Scientist: The target is peptidoglycan-associated lipoprotein, from an unclassified deltaproteobacterium.
Target sequence: MKKQSLLVVAVTCLALVSACSQQQKKPKTALKTIHFDYDKSNIKSDAAAILKDNATWMQNNSKKSVTIEGHCDERGSFEYNIALGDRRARSAESYLQNLGVSSSRLNTVSYGEEKPVATCHDESCWWQNRRDDFVAK
The binder is a nanobody.
Starting sequence: QVQLQESGGGLVQAGGSLRLSCAASAAGFIADFMGWYRQAPGKERAAAAAALTSGSTYAADSVKGRFTISRDNAKNTVYLQMNSLKPEDTAVYYCAAFRLDLGPAVYWGQGTQVTVSS

Here is the predicted structure of the unmutated complex.
């Protein structure tokens, strides 16, 4: 361990002892989904925070590869939504690569509108489908 | 402007194979979507197969297992390997390309005829 890492660990260990019962964050045992605004593929601040957590998971699970699955809500043509889903998956891929994840450990696929997680026909379902899923292999 | 040039169509006996290719003519153009549509006489144009920049591919159920699409991003070219051809596959095959940044329009090729005789 680096000297700076040991100092940070010692300080955080003391802080964790004094705050242990209040701030027990769950370990990351699965990769988390990110979501997008309508017709967008940019990584917003909430998605960026999740991608940092996913990158940490991948650093702690170095034998795993991850497939990034891009998805859209039902609005739009097949070719539009397949292309948008691909852009969403590639946006997350680029972000993870910039966080130091090797390109050999990342794959992308787009499902467009074809694999919804919610099927009603308004925003209460559509926001849930505008997403990237992360599947460990 | 992007222009698409199809090649590889023709006449083939049922059970035979053809390989279509389509090249996009524009330096630096990389489509988000390149694919093949087909139109039989008296029917609507329908998607057959597509390939994305990522390398992901999609095929209509009617052609799964028989048609294989591949893509060379460096050459801006998409290929359709068509095996186990049936008379029902007879159609004009159109190359299509789409790029989100360039607006909603799909770029179309002029089409290549595929005829499968029984």
């Amino acid at each position: 361990m680096k000297k700076q890492s040991l100092l940070v660990v010692a300080v955080t260990c003391l802080a964790l002892v004094s705050a242990c019962s209040q701030q027990q964050k769950k370990p990351k045992t699965a990769l988390k989904t990110i979501h997008f605004d309508y017709d967008k593929s940019n990584i917003k601040s909430d998605a960026a925070a999740i991608l940092k957590d996913n990158a940490t998971w991948m650093q702690n699970n170095s034998k795993k590869s991850v497939t990034i699955e891009g998805h859209c809500d039902e609005r739009g043509s097949f070719e539009y939504n397949i292309a948008l889903g691909d852009r969403r998956a590639r946006s997350a891929e680029s972000y993870l690569q910039n966080l130091g994840v090797s390109s050999s450990r990342l794959n992308t696929v787009s499902y467009g509108e074809e694999k919804p997680v919610a099927t009603c026909h308004d925003e209460s379902c559509w926001w849930q489908n505008r997403r990237d899923d992360f599947v460990a292999k | 402007q992007v222009q698409l040039q199809e090649s590889g169509g023709g006449l083939v006996q049922a059970g035979g194979s053809l390989r279509l290719s389509c090249a996009a003519s524009a330096a630096g153009f990389i489509a988000d979507f390149m694919g093949w549509y087909r139109q039989a006489p008296g029917k609507e144009r329908a998607a057959a197969a597509a390939a994305l920049t990522s390398g992901s591919t999609y095929a209509a159920d009617s052609v799964k297992g028989r048609f294989t699409i591949s893509r060379d991003n460096a050459k801006n070219t998409v290929y359709l390997q068509m095996n186990s051809l049936k008379p029902e596959d007879t159609a004009v095959y159109y190359c299509a390309a789409f790029r989100l940044d360039l607006g909603p329009a799909v770029y179309w090729g002029q089409g290549t005829q595929v005829t499968v005789s029984s």
All the structures we discuss, and every gain or loss in binding, are computer predictions, not measurements.

Scientist: Start with F98N, in the third binding loop, CDR3, counting residues straight along the chain. What does Phe98 touch, and what does the replacement do to affinity for the target?

Colleague: The starting design has no pose reliable enough to say what Phe98 touches. As for affinity, N98 is predicted to lower it, so the starting design remains the running best. The variant has no reliable pose either. A plausible reason is polarity: phenylalanine offers a greasy aromatic surface, while asparagine is smaller and polar.

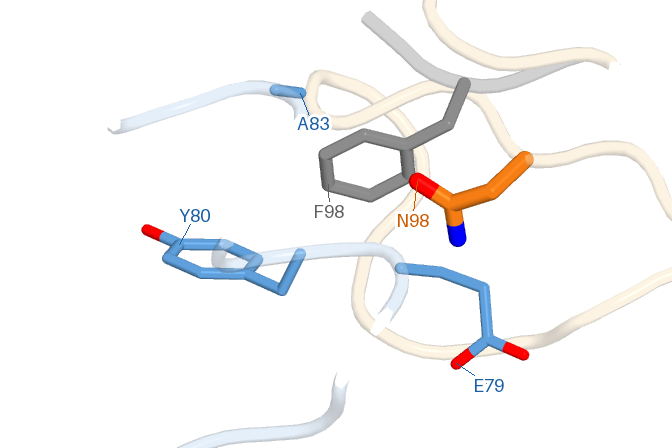
Close-up of F98N, with the old side chain in gray, the new one in orange and the target's Glu79, Tyr80 and Ala83 in blue. These views use one predicted model apiece and draw its polar contacts as dashes; the text follows the consensus of the predictions, so the two can differ.

Scientist: Next is L52F, in the second loop, CDR2. The contacts of Leu52 are just as uncertain, since the starting design is still the reference. Does this replacement compromise recognition of the target?

Colleague: Yes, recognition is predicted to be compromised, and Leu52 stays. Both residues are hydrophobic, so lost greasiness can't be the explanation. Phenylalanine is bulkier and may fit less well, but with no dependable pose for the variant, that is only a guess.

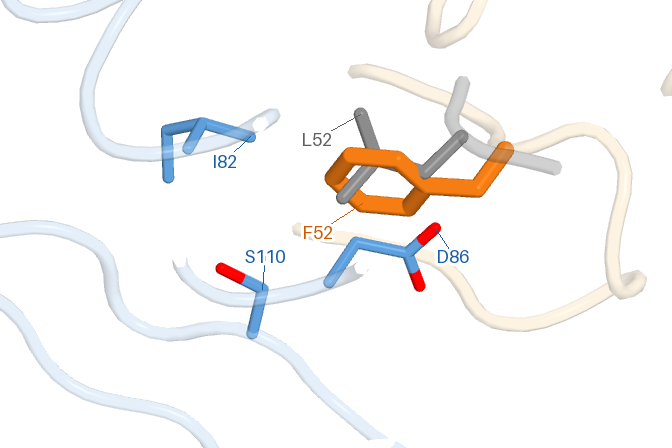
Close-up of L52F, with the target's Ile82, Asp86 and Ser110.

Scientist: Staying in CDR2, take S56D. Ser56 is small, polar and uncharged, and again we can't say what it touches. Is the variant a gain or a loss for binding, in your view?

Colleague: Seemingly a loss, by prediction, so Ser56 is kept. The variant gives no trustworthy contacts. What certainly changes is the charge: aspartate brings a negative one where serine had none. That may be what hurts, though no contact confirms it.

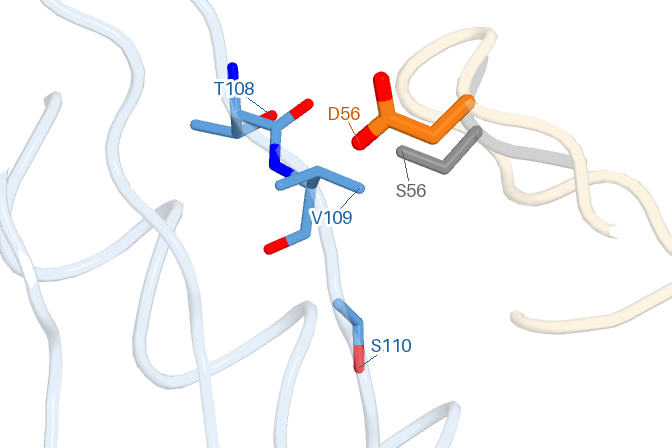
Close-up of S56D, with the target's Thr108, Val109 and Ser110.

Scientist: Now a double replacement in CDR2, T53L with Y58L. Both old residues belong to the starting design, so their contacts are unknown too. Where does this variant stand relative to the running best in terms of binding the target?

Colleague: Ahead of it, according to the prediction, and both leucines are carried forward. There is now a pose to read. Leu53 lies against the target's Arg90, and Leu58 against its Ile82. Extra hydrophobic surface probably helps, most naturally at Ile82, which is itself hydrophobic. The two changes came together, though, so neither can claim the gain.

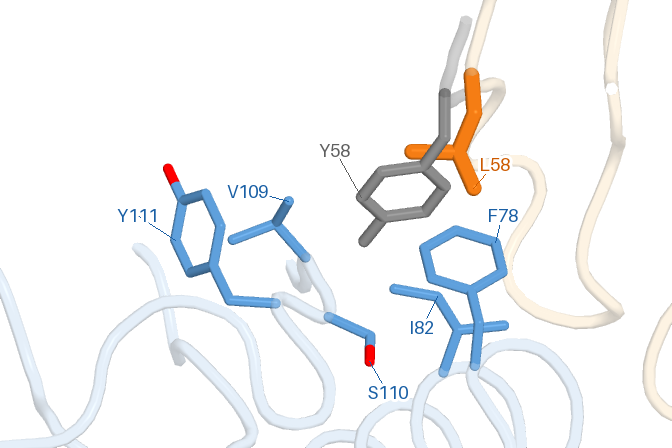
Close-up of Y58L, with the target's Phe78, Ile82, Val109, Ser110 and Tyr111.

Scientist: With a pose in hand, consider L100N in CDR3. Leu100 of the running best nestles among the target's Tyr80, Ala83, Leu84 and Arg87, all on one helix. Would you rate the replacement positive, negative or null for affinity?

Colleague: Negative, most likely, and the predicted drop is large. Leu100 stays. The variant no longer has a dependable pose, so there are no new contacts to describe. The likely reason is that a polar asparagine is a poor substitute for leucine beside hydrophobic residues such as Ala83 and Leu84.

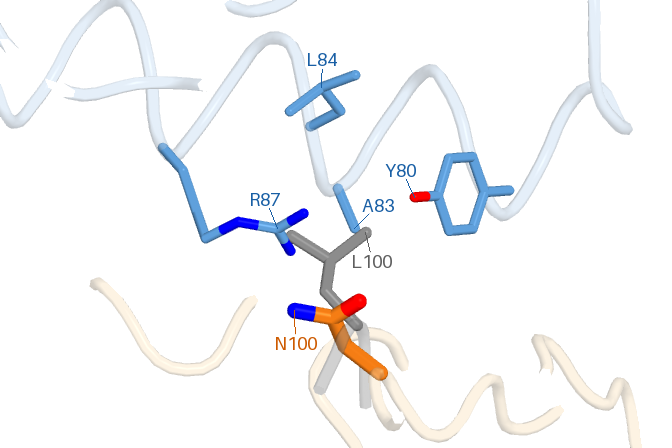
Close-up of L100N, with the target's Tyr80, Ala83, Leu84 and Arg87.

Scientist: Back to position 98, this time with F98L. In the running best, Phe98 rests on the target's Tyr80 and Ala83. Tell me what this replacement does to affinity.

Colleague: It is predicted to raise it, and by a large margin, so Leu98 joins the running best. The new side chain touches Glu79 and Tyr80; Tyr80 is kept, while Glu79 takes the place of Ala83. Leucine stays hydrophobic but is smaller than phenylalanine, and may simply fit better. The contact list alone doesn't account for so large a gain.

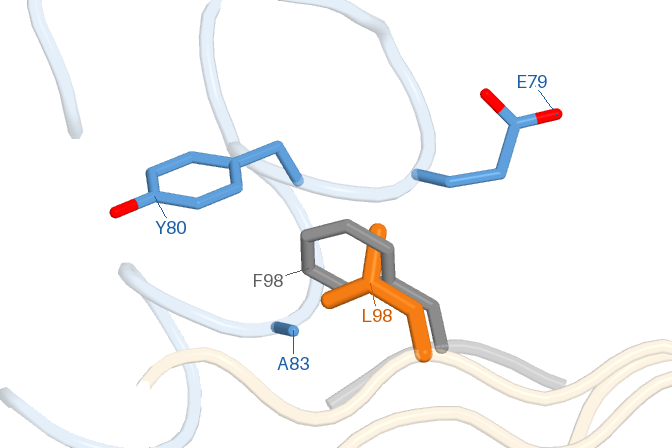
Close-up of F98L, with the target's Glu79, Tyr80 and Ala83.

Scientist: Then a pair: F29R in the first loop, CDR1, with L98M in CDR3. Phe29 has no steady contact with the target, while Leu98 touches Glu79 and Tyr80. Does the pair compromise recognition?

Colleague: Yes, it is predicted to, so Phe29 and Leu98 both remain. Arg29 finds no steady contact either. Met98 keeps Tyr80 but loses Glu79. Elsewhere, the binder's Asp101 gives up its salt bridge with the target's Arg87, and losing that pairing of opposite charges may be part of the cost. Which of the two replacements is responsible can't be settled from this design.

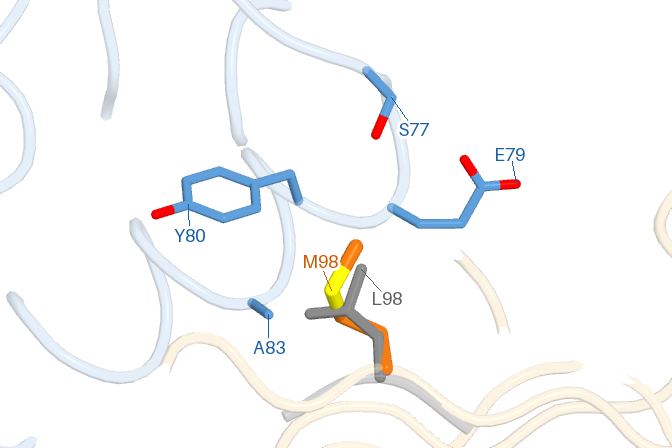
Close-up of L98M, with the target's Ser77, Glu79, Tyr80 and Ala83.

Scientist: Another CDR1 position: A31M. Ala31 makes no steady contact with the target in the running best. Is the variant a gain or a loss for binding?

Colleague: Seemingly a gain, as modelled, and Met31 is carried forward. The contacts don't explain it. Met31 has no steady contact with the target either, and the one change noted elsewhere looks unhelpful: the binder's Arg99 now sits close to the target's Arg87, two positive charges near each other. The benefit may be indirect, but nothing here shows how.

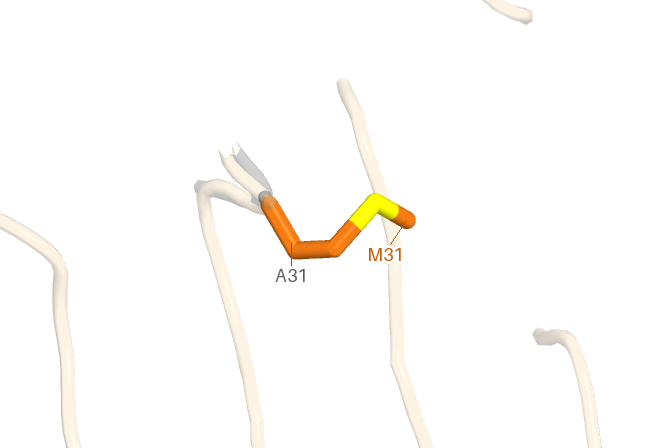
Close-up of A31M, where no target residue is close enough to be drawn.

Scientist: Here is a pair across two loops, L52N with L100D. Leu52 now has visible contacts, with the target's Ile82 and Asp86. Leu100 still sits among Tyr80, Ala83, Leu84 and Arg87. Where does this variant stand relative to the running best?

Colleague: Far behind it, by prediction, so both leucines stay. No reliable pose survives for either new residue. Two hydrophobic side chains have been exchanged for a polar one and a charged one, which probably strips greasy contact from the helix. How the loss divides between them is not something this design can tell us.

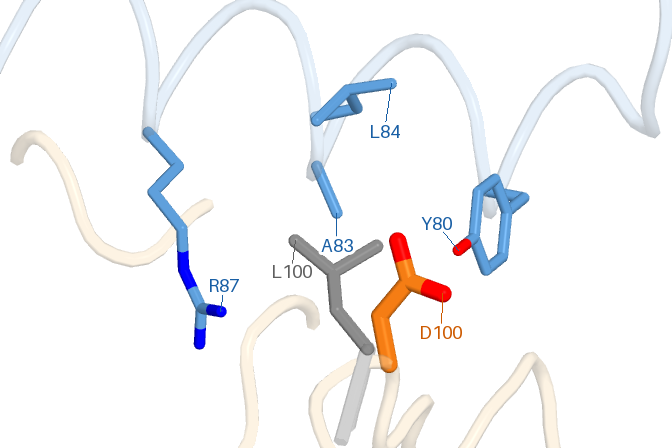
Close-up of L100D, laid onto the earlier design's pose, with the target's Tyr80, Ala83, Leu84 and Arg87.

Scientist: Further along CDR3, P104A. Pro104 rests on the target's Tyr80. Rate the replacement as positive, negative or null.

Colleague: Null, most likely: the predicted binding is about the same, and Pro104 stays in the running best. Ala104 still touches Tyr80. Both side chains are small and nonpolar, so it's reasonable that one can stand in for the other.

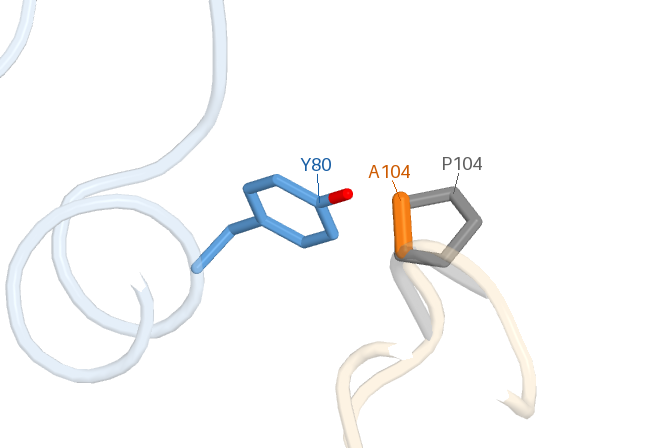
Close-up of P104A, with the target's Tyr80.

Scientist: L58Y puts the original tyrosine back in CDR2, now in the improved background. Leu58 touches the target's Ile82. What does the replacement do to affinity?

Colleague: It is expected to leave it essentially unchanged, and Leu58 is retained. Tyr58 still touches Ile82 and adds a hydrogen bond to the backbone of the target's Ser110. That extra bond brings no predicted advantage, perhaps because leucine's greasier surface makes up for it. It also bears on the earlier T53L and Y58L pair: in this background, at least, the leucine at 58 isn't essential.

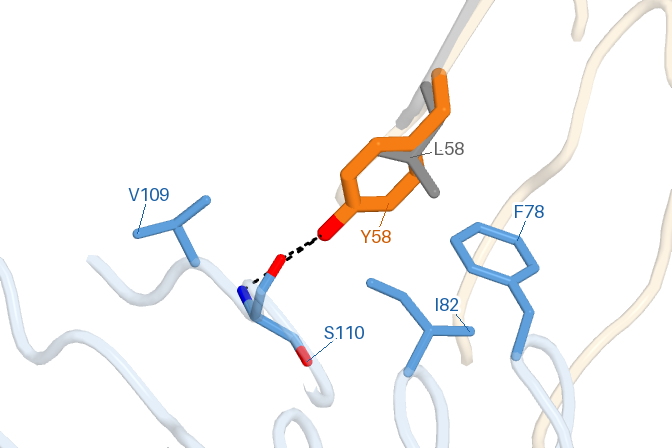
Close-up of L58Y, with the target's Phe78, Ile82, Val109 and Ser110.

Scientist: Position 56 again, with S56H. Ser56 can now be seen making a hydrogen bond to the backbone of the target's Thr108, on a strand beside the helix. Does histidine there compromise recognition?

Colleague: No, recognition is predicted to be about the same, and Ser56 stays. His56 gives up that hydrogen bond but rests against Val109 and Ser110. One kind of contact seems to pay for the other. Unlike the aspartate tried here earlier, histidine doesn't bring a negative charge.

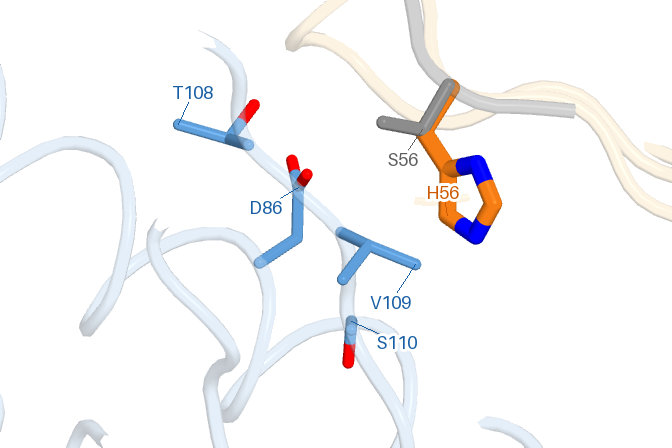
Close-up of S56H, with the target's Asp86, Thr108, Val109 and Ser110.

Scientist: Let's take L100D alone, without the change at 52. Leu100 has the same four neighbors: Tyr80, Ala83, Leu84 and Arg87. Gain or loss?

Colleague: Seemingly a loss, and a large one by prediction, so Leu100 stays. The variant has no dependable pose. A negative charge might have been expected to suit Arg87, but the likelier story is that it can't replace leucine's hydrophobic contact. This also shows that L100D is enough by itself for a large predicted loss; what L52N added to the earlier pair remains unknown.

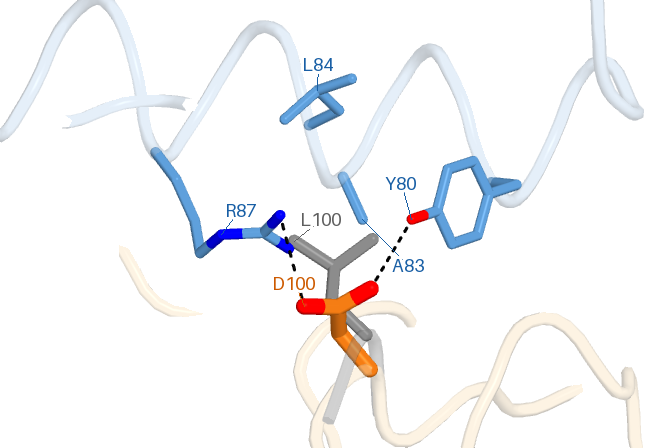
Close-up of L100D on its own, with the target's Tyr80, Ala83, Leu84 and Arg87.

Scientist: Now F33I in CDR1 together with L98W in CDR3. Phe33 lies against the target's Glu79 and Ile82, and Leu98 against Glu79 and Tyr80. Where does that variant stand?

Colleague: Far behind the running best, as predicted, so Phe33 and Leu98 are kept. Neither new residue has a reliable pose. All four side chains are hydrophobic, so size and shape are the likelier trouble: position 33 loses an aromatic ring, and 98 gains a much bulkier one. The pair doesn't reveal which matters more.

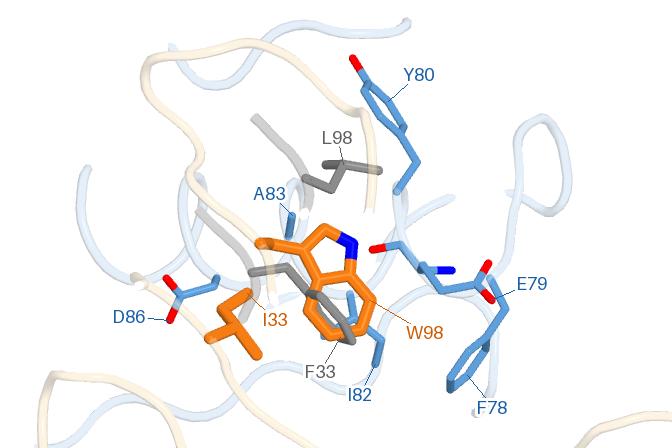
Close-up of F33I and L98W, with the target's Phe78, Glu79, Tyr80, Ile82, Ala83 and Asp86.

Scientist: And D32N in CDR1 with S54T in CDR2? Asp32 forms salt bridges with the target's Arg87 and Arg90. Ser54 hydrogen-bonds to Asp86 through both its backbone and its side chain, and also touches Arg90. Positive, negative or null?

Colleague: Negative, most likely, so Asp32 and Ser54 stay. Asn32 has lost the salt bridges and makes only slight contact with Ala83 and Arg87. Thr54 keeps both hydrogen bonds to Asp86 and its contact with Arg90, while Leu53 loses its own contact with Arg90. The missing negative charge at 32 is the likeliest reason, though the two replacements weren't separated.

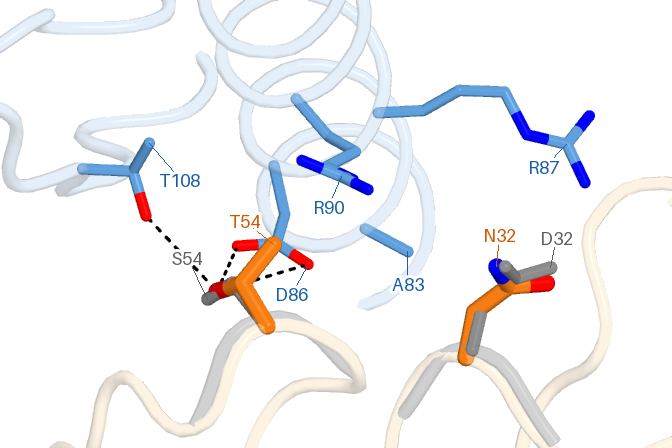
Close-up of S54T and D32N, with the target's Ala83, Asp86, Arg87, Arg90 and Thr108.

Scientist: So which design finishes as the overall best?

Colleague: The one carrying T53L, Y58L, F98L and A31M, predicted to bind far better than the starting design.
Final sequence: QVQLQESGGGLVQAGGSLRLSCAASAAGFIMDFMGWYRQAPGKERAAAAAALLSGSTLAADSVKGRFTISRDNAKNTVYLQMNSLKPEDTAVYYCAALRLDLGPAVYWGQGTQVTVSS

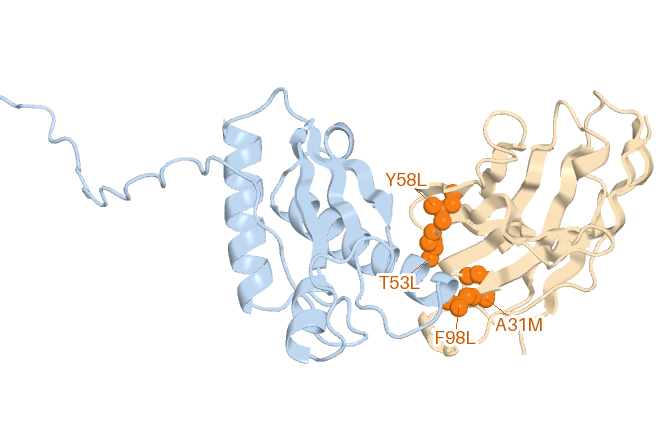
The whole final complex, with the target in pale blue, the binder in pale orange, and the side chains that differ from the start as orange spheres.

Scientist: What does this target want from a binder, then?

Colleague: The predictions favor a hydrophobic center with charged and polar contacts around it. Leu100 is the clearest anchor on the target's helix: asparagine and aspartate each cost a great deal there on their own. Position 98 favors leucine over phenylalanine, and asparagine did worse than phenylalanine. Methionine and tryptophan also appeared in losing designs, but always with a second change.

At 52, keep leucine; phenylalanine was predicted worse, and asparagine was tried only in a pair. Phe33, against Glu79 and Ile82, is probably worth keeping, on similarly paired evidence.

Around that center, a negative charge at 32 suits Arg87 and Arg90, and Asp101 pairs with Arg87 too. Ser54 reaches Asp86. Position 56 tolerates serine or histidine, but aspartate looked unfavorable in the starting design. There is freedom at 58, where leucine and tyrosine come out level, and at 104, where proline and alanine do.

Avoid putting polar or charged residues in place of the central leucines, and be wary of giving up the acid at 32. Met31 is worth keeping as a predicted gain, but its contacts teach no rule.